The site on this archease, from Candidatus Altarchaeota, poses a mixed chemical problem. A β-strand offers hydrophobic side chains and backbone hydrogen-bonding groups, a neighbouring helix carries acids, and the loop between them carries a histidine and a lysine. A binder has to cover the greasy parts while finding partners for the polar groups it buries.

Target sequence: MAYEFLDHTADLKFRASGKDFEEALAEAARALTEAIAGDSKIEAKILKEFTVTIHKPEILVHDFLQELVYMFSADHLLFADFDLELKESMGYRLTAKVKGEKYDPKRHKLKAEVKAVTYHELKAEESNDVFLIEVICDT

Starting nanobody: QVQLQESGGGLVQPGGSLRLSCAASGSLFNVRNVGWYRQAPGKQREPVAISDFLGDTIYAEPVKGRFTISRDNAQNKVYLQMNSLKPEDTAVYYCWLFRLGPGGESWGQGTQVTVSS

In silico complex, binder last:
Amino acid sequence: MAYEFLDHTADLKFRASGKDFEEALAEAARALTEAIAGDSKIEAKILKEFTVTIHKPEILVHDFLQELVYMFSADHLLFADFDLELKESMGYRLTAKVKGEKYDPKRHKLKAEVKAVTYHELKAEESNDVFLIEVICDT
Amino acid sequence: QVQLQESGGGLVQPGGSLRLSCAASGSLFNVRNVGWYRQAPGKQREPVAISDFLGDTIYAEPVKGRFTISRDNAQNKVYLQMNSLKPEDTAVYYCWLFRLGPGGESWGQGTQVTVSS
Repeated sequence: MAYEFLDHTADLKFRASGKDFEEALAEAARALTEAIAGDSKIEAKILKEFTVTIHKPEILVHDFLQELVYMFSADHLLFADFDLELKESMGYRLTAKVKGEKYDPKRHKLKAEVKAVTYHELKAEESNDVFLIEVICDT
Repeated sequence: QVQLQESGGGLVQPGGSLRLSCAASGSLFNVRNVGWYRQAPGKQREPVAISDFLGDTIYAEPVKGRFTISRDNAQNKVYLQMNSLKPEDTAVYYCWLFRLGPGGESWGQGTQVTVSS
């Protein structure tokens, strides 16, 4: 007679790339948005501005995307426009200006609930002049 | 919003030491980064020392081996031990933190450090 607890997760994995880190981050944000809202049209009406100051590139990716997850969960905002500026000094300072709108169930069809951006297999690297980001989210 | 207050600045001779302290009005438990920046007269504010949530530290090249950042999460304090001070270290020193979510970055009001013979 036995029992065991099983892990059960719905994972989402995506890969994004760009010619520089800002472009790869923007593509990762677009992938996250598509995972949440599919091909729903999102109007760039509301501007949110925030900064992420992190010295490790993987943690920068995590924290940037997690802020988007947070604003959807807390403020019901979906974004369509990502204007990113990255400054390198002693680490990274990202200034993000993102534009979107409040979630509207009449216009936006949600595909998945993203609960968290994980650190699992998180990748942020450059190879052959391409920046690559790989992310796993809990759904 | 976390409020930050620095103390421990002052006038010190070259080769001397100072310990800066920063008191936070809230818990440091979930803060992503804490650190110290400085601004010399006519210069831009620059990072000096950062401690992240994983316990890793990074230092600006001019201060490596002379400055040590530490944090006391039980007392919500951040410290900067500054040894072997040089006239080039003269600046206003600012406590800084970063956390995810509302509030983001927080800055202290600054404390003056003057290294002069």

Numbering runs sequentially along each chain, with no antibody scheme applied. Every structure and binding effect described here is a computed prediction, and none has been measured.

At the start, the binder's CDR3 lies across the target's strand at Val52 to Ile54 and its helix at Asp63 to Tyr70. CDR1 reaches both, while CDR2 meets the target's His55, Lys56, Ile59 and Met90. All swaps are in the binder, and each mutant is compared with the parent sequence, meaning the best design up to that point.

## Mutant 1: G101K

Binder Gly101, in CDR3, hydrogen-bonds through its backbone to target Glu67. With lysine there, the rank is essentially unchanged, and the parent sequence stays. Lys101 forms a salt bridge with Glu67 and rests against target Tyr70, but binder Pro102 loses its own contact with that ring. Gain and loss may cancel.

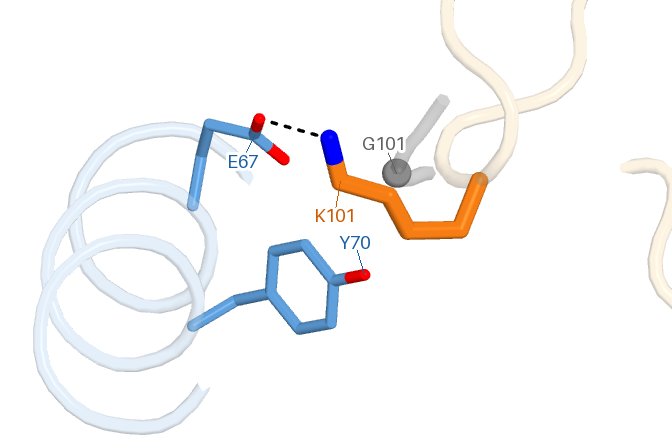
G101K beside target Glu67 and Tyr70, with the old side chain gray, the new one orange and target residues blue. Here and below, any dashes link polar atoms that lie close in one sampled model; the text counts only contacts that most of the models share.

## Mutant 2: F98L

Phe98, in the binder's CDR3, covers Val52 and Ile54 of the target strand. The leucine mutant ranks lower and is dropped. No reliable binding mode emerges for it. Leucine is still hydrophobic, so the patch may need the breadth and flatness of a ring.

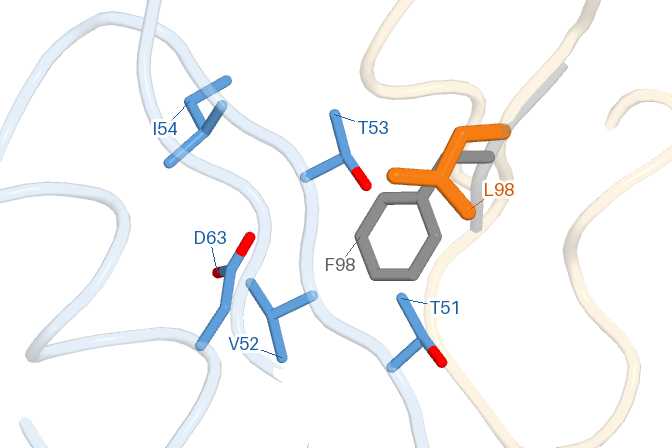
F98L with target Thr51 to Ile54 and Asp63.

## Mutant 3: N33S and L100R

In CDR1, binder Asn33 hydrogen-bonds to the backbone of target Thr53; in CDR3, Leu100 lies against target Asp63. This mutant ranks much higher and becomes the parent sequence.

Arg100 keeps the Asp63 contact and adds a salt bridge, while Ser33 only grazes Thr53 and Ile54. Binder Asp52 loses its salt bridge to target Lys56, and Pro102 leaves Tyr70. A cation plausibly suits the acidic helix better than leucine does, though neither swap is tested alone.

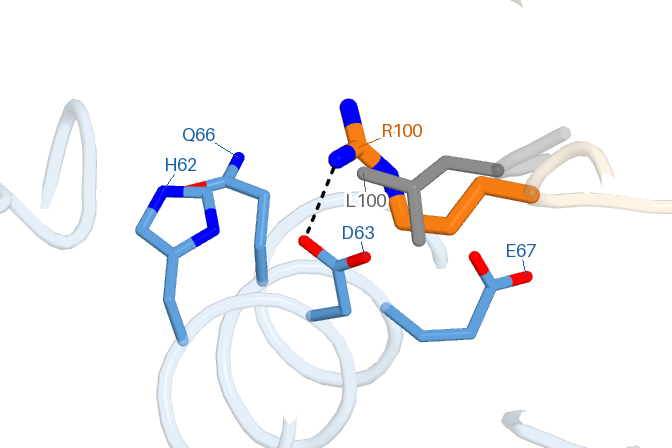
L100R with target His62, Asp63, Gln66 and Glu67.

## Mutant 4: L54P and F98R

Binder Leu54, in CDR2, just brushes target Ile59, while Phe98 now spans the target strand from Thr51 to Ile54. The pair ranks far lower, with no dependable model of the complex, and is discarded. Arginine would bring charge to a partly hydrophobic patch, and proline could distort CDR2; either might be responsible.

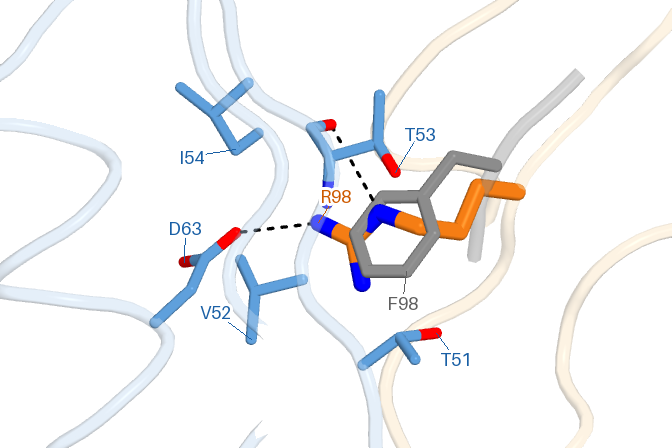
F98R with target Thr51 to Ile54 and Asp63.

## Mutant 5: S33E

The binder's Ser33 makes only glancing contact with target Thr53 and Ile54. Glutamate ranks higher and is carried forward. Glu33 lies against target Ile54 and His55 and hydrogen-bonds to both the backbone and side chain of His55. The salt bridge from binder Asp52 to target Lys56 also returns. The longer side chain seems to deliver hydrogen-bond acceptors to a spot that serine cannot reach.

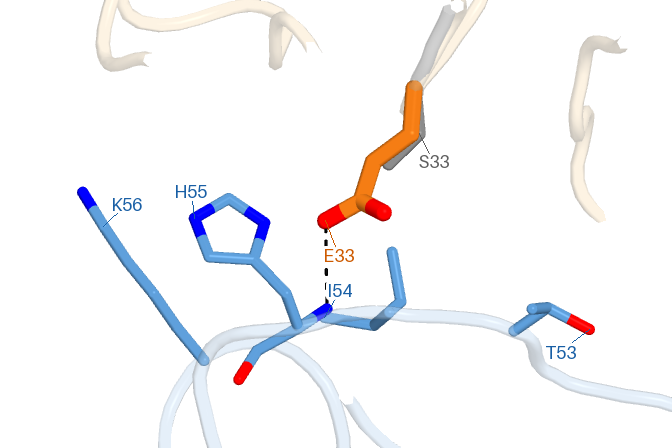
S33E with target Thr53, Ile54, His55 and Lys56.

## Mutant 6: G101K

In the current parent sequence, Gly101 sits loosely by target Phe50, Thr51 and Glu67. This time the lysine mutant ranks far lower and is set aside. Lys101 again pairs with Glu67 and meets Tyr70, but binder Phe98 loses touch with target Thr51. With Arg100 now next door, the loop may accommodate lysine differently, although the contacts hardly explain so large a drop.

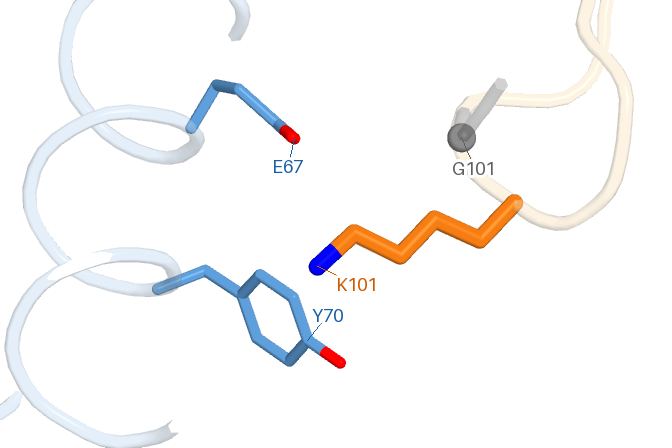
G101K with target Glu67 and Tyr70, the old binder laid onto the new pose.

## Mutant 7: Y59A, F98S and E105I

Binder Tyr59, in CDR2, skims target Met90, and Phe98 covers the strand. Glu105, in CDR3, hydrogen-bonds to target Thr53 and forms a salt bridge with Arg93. Together the swaps rank much lower, and none is kept.

Ala59 remains marginal, Ser98 only grazes Thr53, and Ile105 sits near Thr53 and Arg93 without bonding to them. Binder Glu33 also packs less well against target His55. Losing both aromatic cover and polar pairing along the strand is the likely cost.

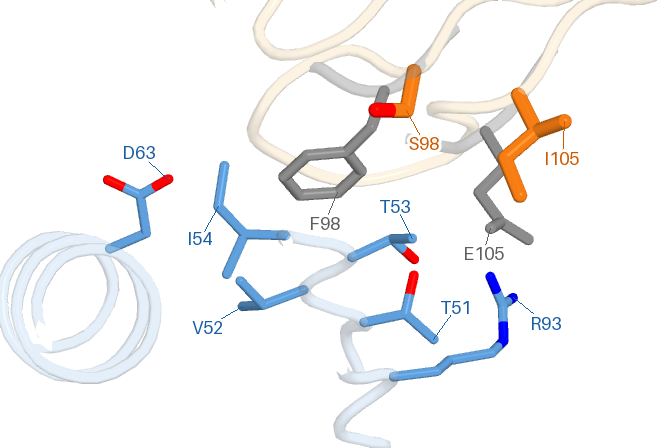
F98S and E105I with target Thr51 to Ile54, Asp63 and Arg93.

## Mutant 8: R32N and F98Y

Arg32, in the binder's CDR1, forms a salt bridge with target Asp63 and a hydrogen bond with Tyr119, while Phe98 lies on the strand. The mutant falls far below the parent sequence, which stays. Its placement on the target is uncertain. Asparagine lacks arginine's reach and charge, and tyrosine adds a hydroxyl that may fit poorly, but their effects cannot be separated.

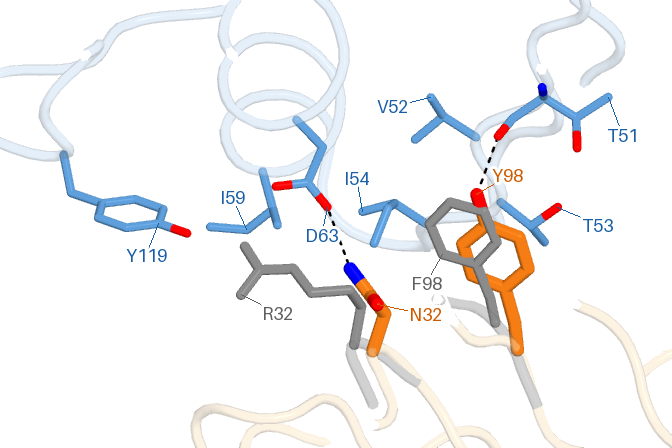
R32N and F98Y with target Thr51 to Ile54, Ile59, Asp63 and Tyr119.

## Mutant 9: D52E

Binder Asp52, in CDR2, rests against target His55 and pairs with Lys56. Lengthening it to glutamate ranks far lower, so aspartate is retained. The complex can no longer be modelled reliably. Since the charge is the same, the extra methylene probably crowds the junction or misplaces the carboxylate.

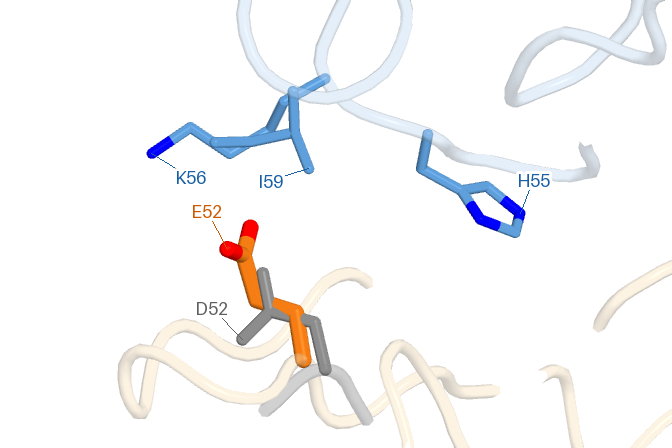
D52E with target His55, Lys56 and Ile59.

## Mutant 10: E33K

The binder's Glu33 contacts target Ile54 and hydrogen-bonds to His55. Reversing its charge gives a much lower rank and no trustworthy pose, and the swap is dropped. Lysine cannot accept those hydrogen bonds, and its positive charge would probably be unwelcome near target Lys56.

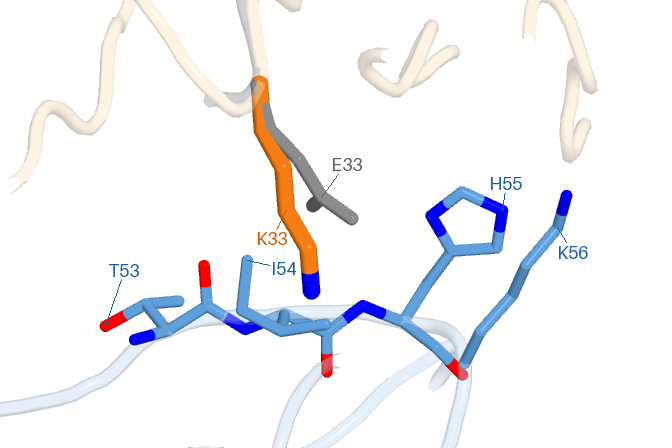
E33K with target Thr53 to Lys56, the mutant laid onto the earlier design's pose.

## Mutant 11: Y59F

Binder Tyr59 has only a slight contact with target Met90. Phenylalanine ranks about level with it, leaving the parent sequence in place. Phe59 brushes Met90 just as lightly, which suggests that the hydroxyl contributes little at this edge of the interface.

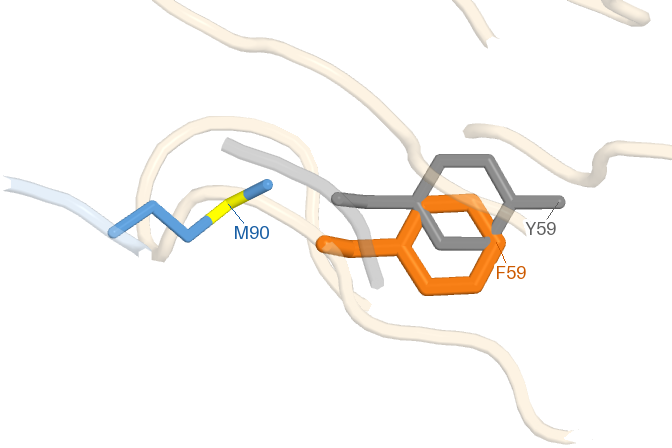
Y59F beside target Met90.

## Mutant 12: I50S, G101K and G103N

Binder Ile50, in CDR2, lies against target Met90. In CDR3, Gly101 hovers near Phe50, Thr51 and Glu67 of the target, and Gly103 has no lasting contact. The combination ranks higher and takes over as the parent sequence.

Asn103 meets target Phe50 and hydrogen-bonds to the backbone and side chain of Thr51. Lys101 leans on Tyr70 without bridging to Glu67, and Ser50 only skims His55 and Met90. Binder Arg100 gains contact with target Gln66, while Asp52 loses its salt bridge to Lys56. Extending the hydrogen bonding along the strand is a plausible benefit, especially as lysine alone never helped, but no single swap can be credited.

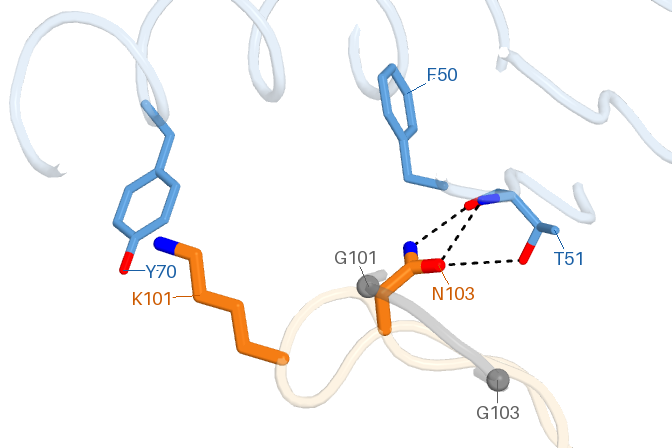
G101K and G103N with target Phe50, Thr51 and Tyr70, the old binder laid onto the new pose.

## Mutant 13: E33Y and I58V

Binder Glu33 bonds to target His55, and Ile58, in CDR2, touches both His55 and Met90. A far lower rank rules this mutant out, and its binding mode is unresolved. Tyrosine substitutes a bulky ring for the carboxylate and valine shortens a hydrophobic contact, so both could disturb the fit around His55.

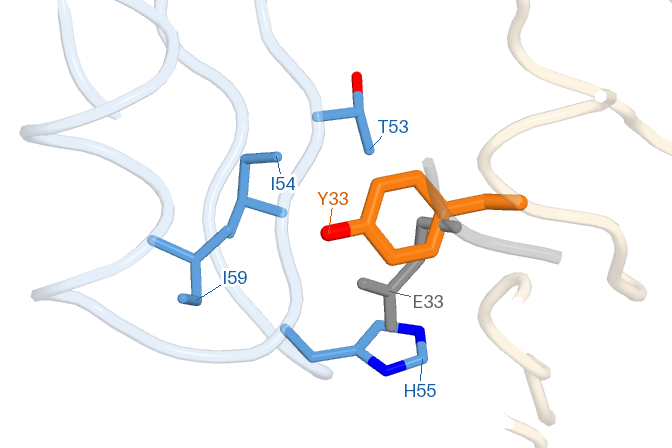
E33Y with target Thr53, Ile54, His55 and Ile59.

## Mutant 14: R32H, S50G and N103K

In the binder, Arg32 engages target Asp63 and Tyr119, Ser50 lightly touches His55 and Met90, and Asn103 meets Phe50 and bonds to Thr51. The mutant ranks much lower and is not kept. No convincing complex is predicted. Histidine is shorter than arginine and mostly neutral, and lysine cannot both donate and accept as an amide does, so polar contacts may fail in separate places. Glycine's part is unknown.

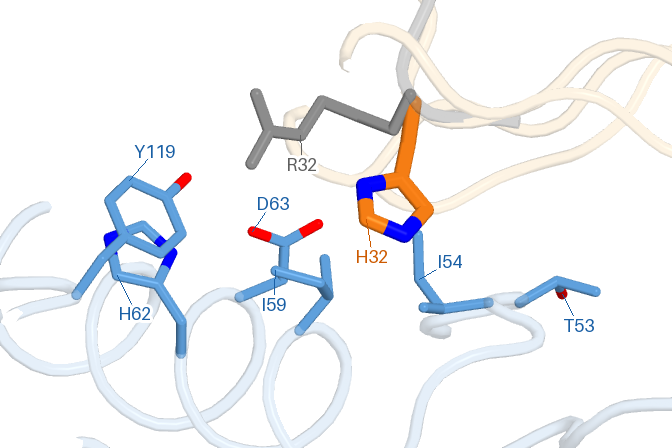
R32H with target Thr53, Ile54, Ile59, His62, Asp63 and Tyr119, the mutant laid onto the earlier design's pose.

## Mutant 15: F98Y, R100L and N103G

Binder Phe98 covers the strand and Asn103 bonds to target Thr51. Arg100 lies along target Asp63 and Gln66, its salt bridge now made with Glu67. These swaps, which include two returns to starting residues, rank far lower and are discarded.

Tyr98 keeps Val52 to Ile54 but misses Thr51, Leu100 retains only Asp63, and Gly103 merely grazes Glu67. Binder Glu105 also packs less against target Thr53. CDR3 appears to loosen its hold on strand and helix together.

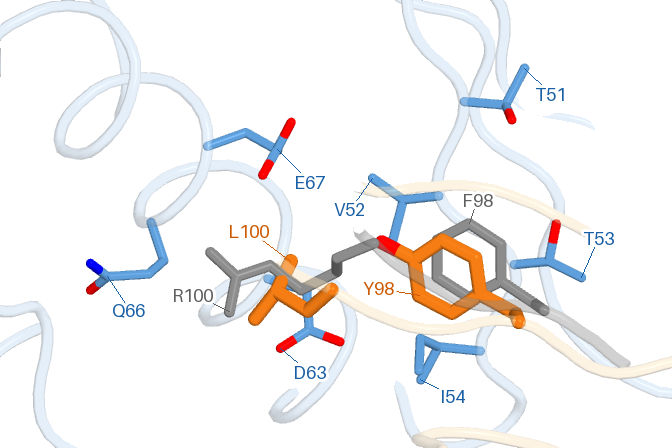
F98Y and R100L with target Thr51 to Ile54, Asp63, Gln66 and Glu67.

## Mutant 16: S50I, D52N and F53H

In the binder's CDR2, Ser50 skims target His55 and Met90, Asp52 rests on His55, and Phe53 lies against Ile59 and Tyr119. The rank ends up far lower, and the parent sequence stands. The modelled placement is unreliable. Removing the charge beside His55 or making the ring polar could each hurt, and the effect of restoring isoleucine is not isolated.

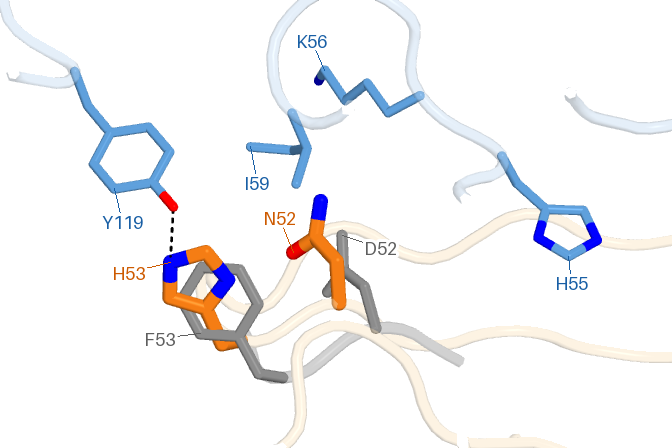
D52N and F53H with target His55, Lys56, Ile59 and Tyr119.

## Mutant 17: E33H and F98L

Binder Glu33 hydrogen-bonds to target His55, and Phe98 spans Thr51 to Ile54. This pair ranks much lower, yields no settled pose and is dropped. Leucine at 98 already ranked lower alone, and losing the carboxylate at 33 probably adds to the cost.

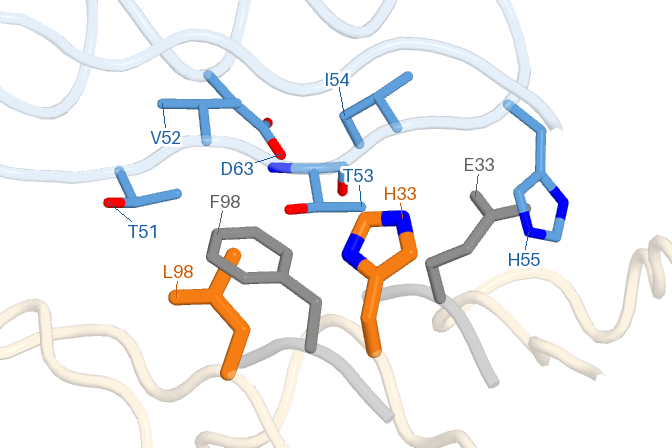
E33H and F98L with target Thr51 to His55 and Asp63.

## What the predictions favor

The best design overall is mutant 12, which differs from the start by N33E, I50S, L100R, G101K and G103N. It ranks far higher than the starting nanobody, and its interface is predicted with confidence.

Final sequence: QVQLQESGGGLVQPGGSLRLSCAASGSLFNVREVGWYRQAPGKQREPVASSDFLGDTIYAEPVKGRFTISRDNAQNKVYLQMNSLKPEDTAVYYCWLFRRKPNGESWGQGTQVTVSS

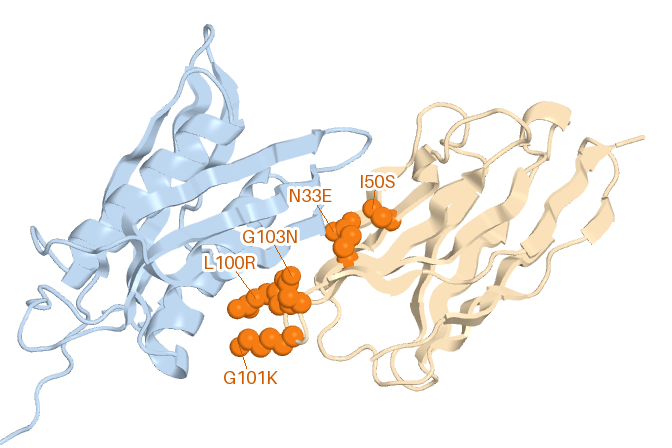
The whole final complex, with the target pale blue, the binder pale orange and side chains that differ from the start as orange spheres.

Along the target strand, the predictions favor phenylalanine at binder position 98, over Val52 and Ile54, flanked by polar partners: Asn103 for target Thr51, and Glu105 for Thr53 and Arg93. At target His55 and Lys56 they favor acids of the proper length, glutamate at binder 33 and aspartate at 52, with binder Asp56 supplying the final salt bridge. The acidic helix is best met by long cations, binder Arg32 for Asp63 and Arg100 for Glu67. Binder Phe53, Ile58, Trp96 and framework Pro47 provide further packing.

Single swaps give the firmest evidence, and they argue against leucine at binder 98, lysine at 33 and glutamate at 52. Support for Arg32, Arg100, Asn103 and Glu105 rests on modelled contacts and combined swaps. Position 59 tolerates losing its hydroxyl, while lysine at 101 depends on its surroundings, so a new salt bridge alone is no reason to expect tighter binding.